# Editing a minibinder against a MazG-like protein

The target is an NTP pyrophosphohydrolase MazG-like domain-containing protein from Alteromonadales.

Target sequence: MSQSKDKTTNQESVLSNMMMSDSALTQAYLTQQRVAQYGFDWPSWHGVLEKVKEEVEEVNNELEADVIDLCKVKDEIGDLLFAVVNLARNQGLDPETVLSEATKKFTNRFLQVEALLHREDSNIKQANLSEMEQAWQKVKLNELECD

Starting minibinder sequence: DEDLDRLFAAFLALAEAAEDYLRAPGARRRRRRSFRRQTRIFQEAREAGQVTRGSFAFILFEIRRSLRRASGGSYRRNRRLQRAIRRLERLLAQ

Nothing here is measured; every structure and outcome is a computed prediction.

## Design 1: A57G + R69I

The A57G + R69I variant is predicted to bind the target far worse. In the starting binder's helix 3, A57 only grazes target F40, while R69 forms salt bridges with target E54, E55, E76 and D79. The variant cannot be placed reliably on the target. Losing the positive charge facing this acidic cluster is a likely cause, though glycine may also loosen the helix. The starting sequence remains the working design.

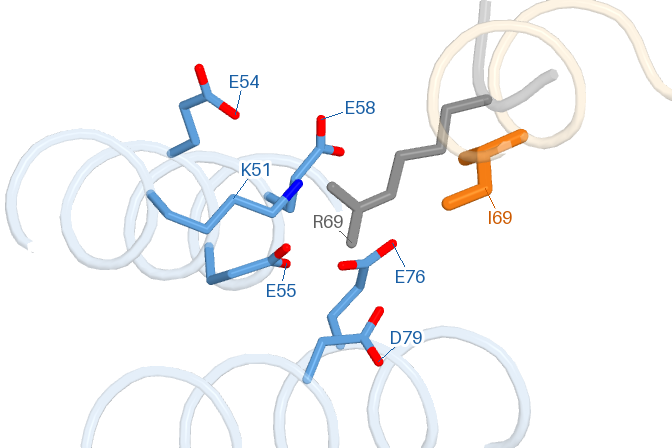
R69I near target K51, E54, E55, E58, E76 and D79, with the old side chain gray, the new one orange and target residues blue. Here and below, any dashes link polar atoms that lie close in one sampled model; the description keeps to bonds found in a majority of the models.

## Design 2: F58P + F61W

For F58P + F61W, the model expects binding to fall. Binder position 58 still meets target F40, D41 and W42, and position 61 still meets target F40, but binder S55 loses its backbone hydrogen bond to target G39. Proline may distort helix 3, or tryptophan may be too bulky. Neither is kept.

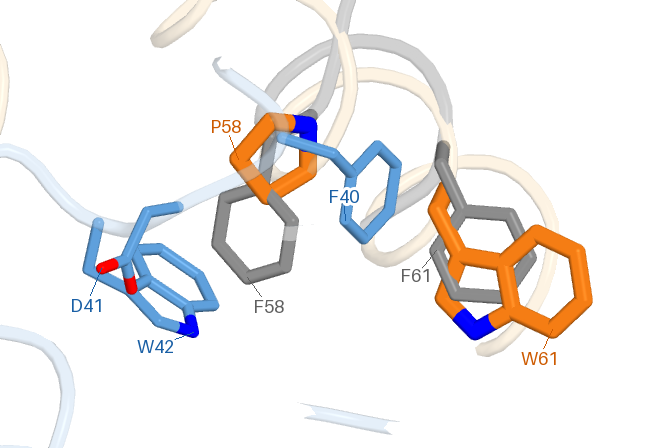
F58P + F61W with target F40, D41 and W42.

## Design 3: F58K

Once F58K is in the sequence, predicted affinity is higher. Lysine lies against target F40, D41 and W42, as phenylalanine does. Binder A57 settles onto target F40, while binder I41 leaves target G47. Plausibly, lysine's carbon chain suits the aromatic rings while its polar tip suits the aspartate between them. F58K joins the working design.

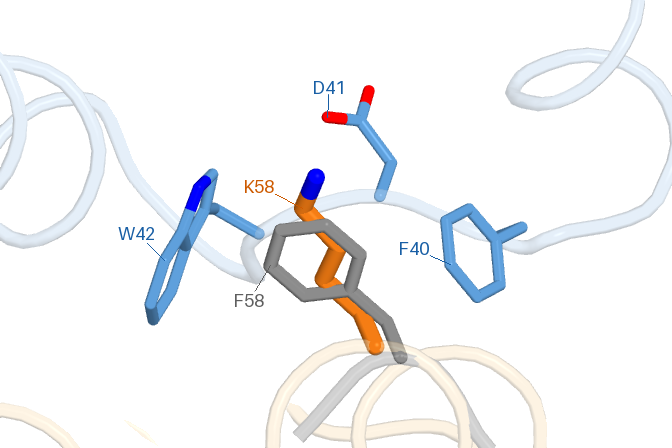
F58K with target F40, D41 and W42.

## Design 4: K58F + R69K

Checked in silico, K58F + R69K looks like a downgrade. Binder F58 touches the same target loop as K58, and K69 retains arginine's salt bridges to target E55, E76 and D79. Undoing F58K could account for the decline, so the effect of R69K alone is unknown. The pair is dropped.

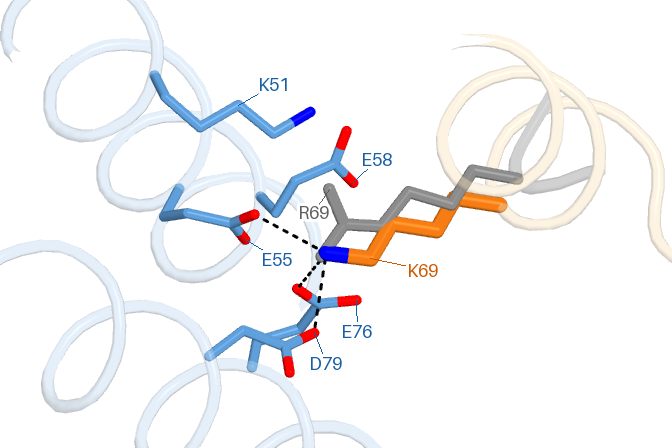
R69K with target K51, E55, E58, E76 and D79.

## Design 5: G54R + R69Y

The G54R + R69Y variant is expected to bind much more weakly, and it has no dependable bound structure. Tyrosine cannot replace the salt bridges of binder R69. Binder G54 skims target G39, F40 and D41, where arginine might crowd the loop. Either edit could be responsible, and both are discarded.

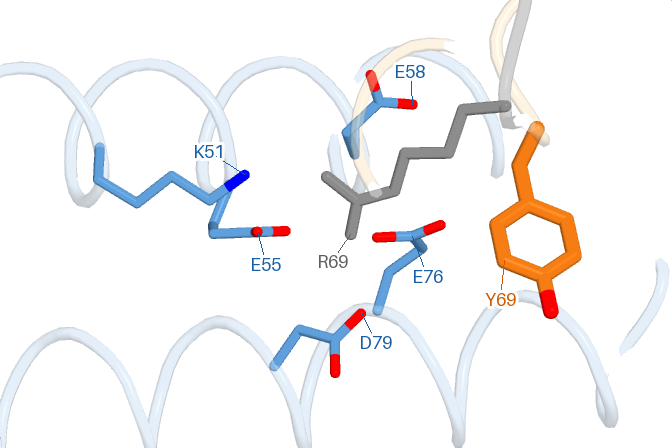
R69Y with target K51, E55, E58, E76 and D79.

## Design 6: S55T

For S55T, the model expects binding to weaken. Both side chains rest on target P43 from helix 3, and binder R28 even gains a hydrogen bond to target N61. The contacts do not explain the decline, although threonine's branched side chain is generally less comfortable in a helix. Serine stays.

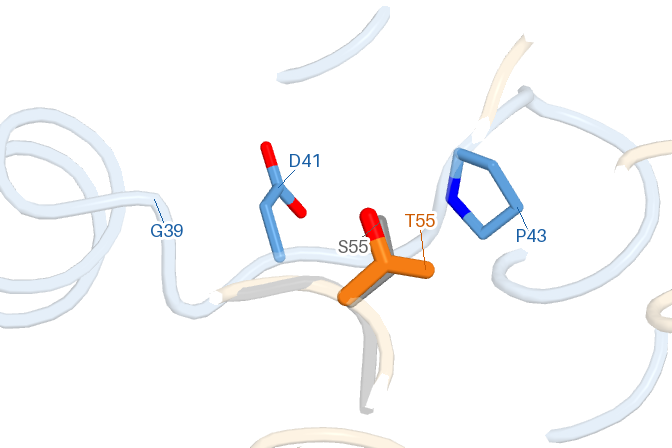
S55T with target G39, D41 and P43.

## Design 7: K58Y + R69Y

With K58Y + R69Y in the sequence, predicted affinity is far lower. Binder Y58 keeps lysine's contacts with target F40, D41 and W42, but Y69 gives up the salt bridges and finds no lasting partner. This again suggests that the acidic cluster needs a positive charge, though K58Y may contribute. Neither edit carries forward.

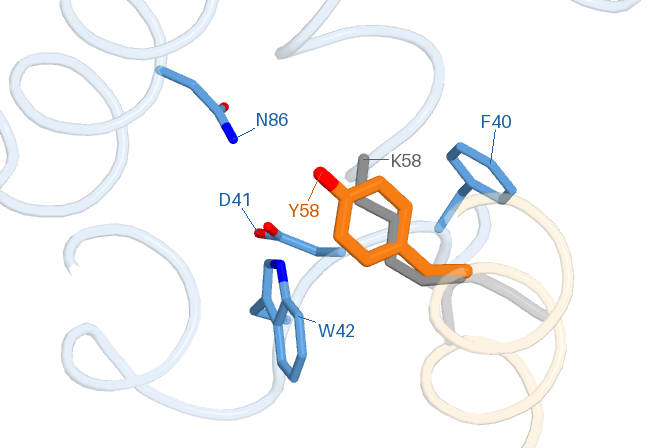
K58Y with target F40, D41, W42 and N86.

## Design 8: R37E

In silico, R37E looks like a wash. This helix 2 position still touches target E50, but a salt bridge becomes a pairing of like charges, and binder R30 loses its bridge to target E57. New packing of binder I41 against target G47 and binder F42 against target W42 may compensate, or the bridges may matter little. The working design keeps R37.

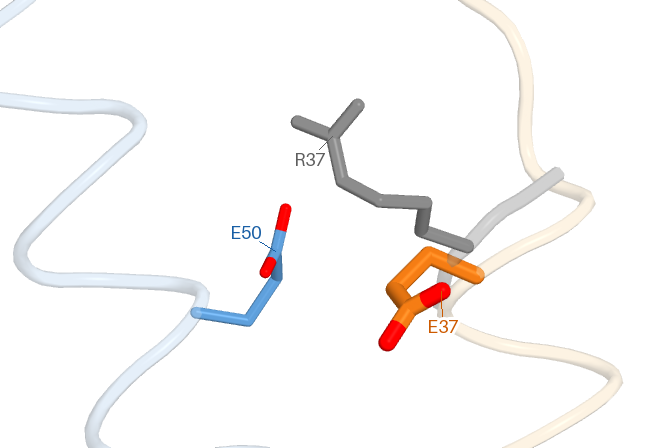
R37E with target E50.

## Design 9: E44R + S66M

The E44R + S66M variant is predicted to bind better. Binder position 44, in helix 2, has no persistent target contact before or after. In helix 3, S66 brushes target K51, while M66 holds no stable contact. Elsewhere, binder Q38 gains a hydrogen bond to the backbone of target G47. The benefit may be indirect, through more positive charge near an acidic target or methionine's preference for helices. Both edits enter the working design.

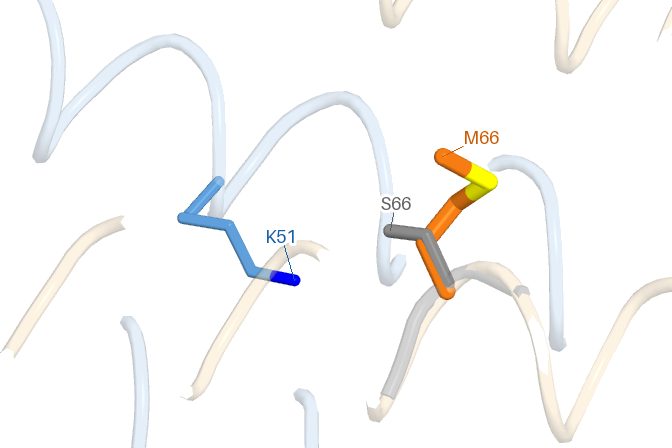
S66M with target K51.

## Design 10: Q38M

For Q38M, the model expects binding to fall sharply. From helix 2, glutamine nestles against target W42, G47 and E50 and hydrogen-bonds to the G47 backbone. Methionine retains only the W42 contact. The two are similar in length, so the polar amide is probably what this site needs. Q38 stays.

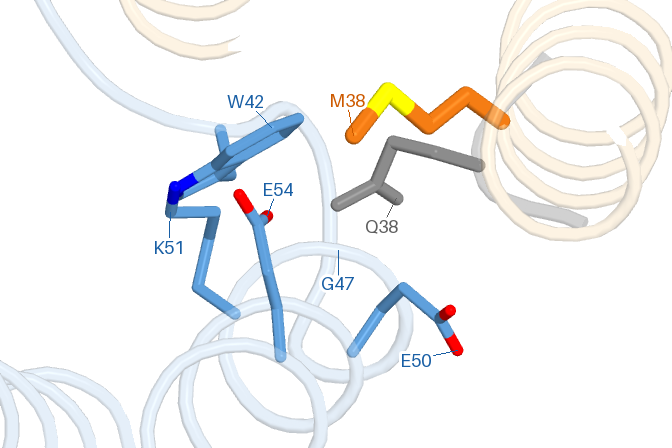
Q38M with target W42, G47, E50, K51 and E54.

## Design 11: Q50R

Once Q50R is in the sequence, predicted affinity is about unchanged. Either side chain in this binder loop only grazes target P43 and S44, which suggests a position too peripheral to matter much. The edit is not adopted.

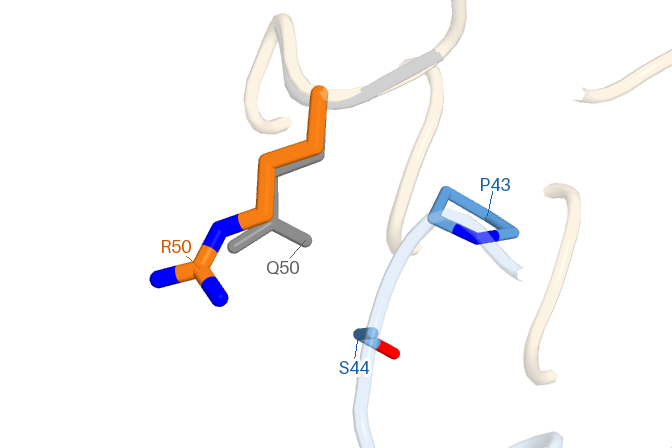
Q50R with target P43 and S44.

## Design 12: K58H

Checked computationally, K58H looks like an even trade. Histidine keeps the contacts with target F40, D41 and W42. Binder Q38 and S55 gain hydrogen bonds to target E54 and G39, respectively, while binder S55 and I59 lose packing against target P43 and W42. The result fits a preference for polarity at position 58 more than a strict need for lysine. K58 remains.

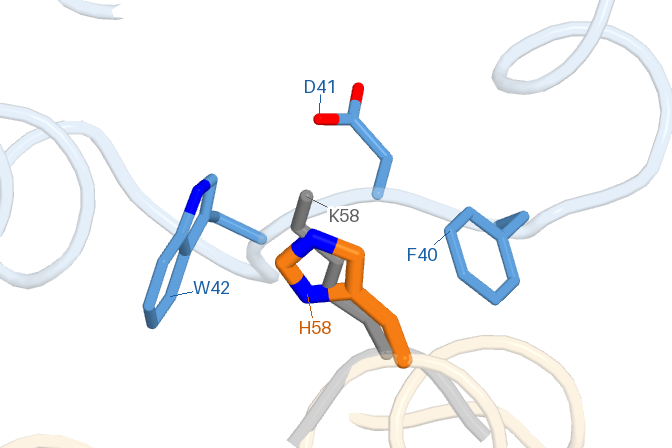
K58H with target F40, D41 and W42.

## Design 13: A45D + R65K

The A45D + R65K variant binds better in the model. In helix 2, D45 preserves alanine's contact with target P43 and adds a hydrogen bond to target S44. In helix 3, K65 bridges to target E55 and D79 and sits near target K51, just as arginine does. The new hydrogen bond is a plausible source of the gain, but neither edit is tested alone. Both join the working design.

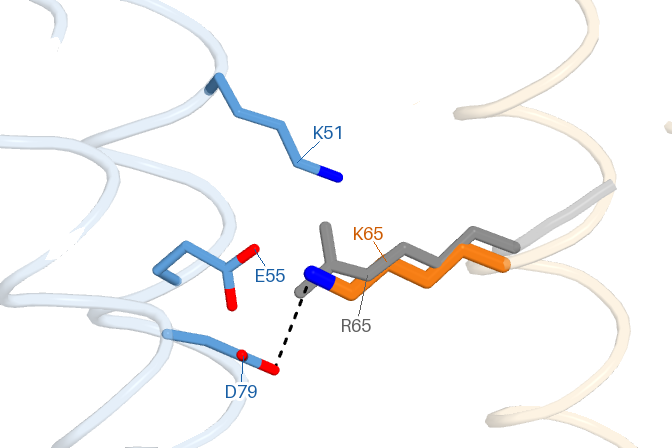
R65K with target K51, E55 and D79.

## Design 14: K58F + K65R

For K58F + K65R, the model expects binding to drop. Both positions keep their target partners, while binder S55 trades its contact with target P43 for a backbone hydrogen bond to target G39. These contacts explain little, but the outcome agrees with the earlier advantage of lysine over phenylalanine at position 58. The share of K65R is unresolved, and both lysines stay.

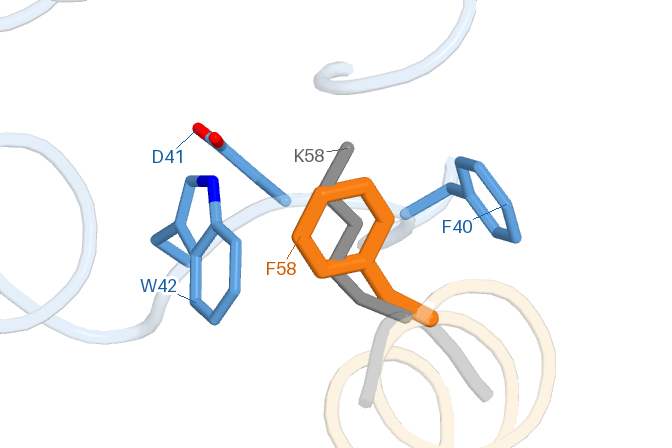
K58F with target F40, D41 and W42.

## Design 15: I41T

With I41T in place, predicted affinity is lower. From helix 2, isoleucine spans target H46 and E50. Threonine reaches only H46, and binder Q38 also loses touch with target E50. The smaller, more polar side chain probably covers this stretch of target helix less well. I41 is retained.

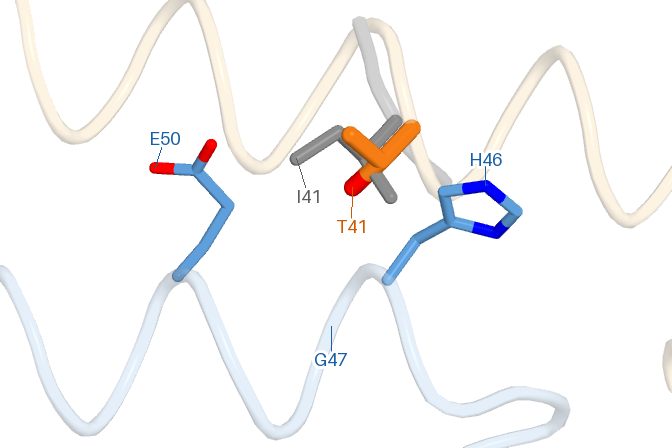
I41T with target H46, G47 and E50.

## Final design: E44R + A45D + F58K + R65K + S66M

Design 13 is the best overall. It is predicted to bind far better than the start, and its interface is modelled with confidence.

Final sequence: DEDLDRLFAAFLALAEAAEDYLRAPGARRRRRRSFRRQTRIFQRDREAGQVTRGSFAKILFEIRKMLRRASGGSYRRNRRLQRAIRRLERLLAQ

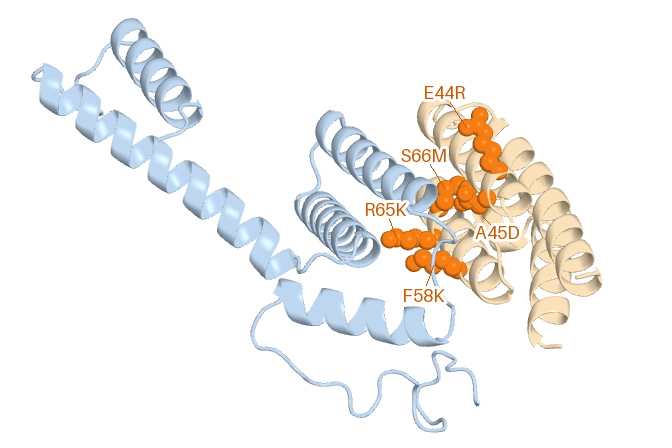
The whole final complex, with the target pale blue, the binder pale orange and side chains that differ from the start as orange spheres.

## What this target wants from a binder

The predictions favor positive side chains facing the target's acidic helices: binder K65 and R69 pair with target E55 and D79, and R69 also reaches target E54 and E76. Every design that removes the charge at position 69 fares far worse, although each carries a second edit.

Along the target loop from F40 to S44, they favor packing combined with polarity. Binder F42, V51, I59 and F61 supply hydrophobic contact, while position 58 does well with lysine or histidine, and position 55 prefers serine to threonine. On binder helix 2, they favor a hydrogen-bonding glutamine at 38 and a hydrophobic isoleucine at 41. E44R + S66M and A45D + R65K are supported only as pairs, and binder positions 37 and 50 tolerate the edits tried.

The predictions argue against an uncharged residue at binder position 69, methionine at 38, threonine at 41 or 55, phenylalanine at 58, and the pair F58P + F61W.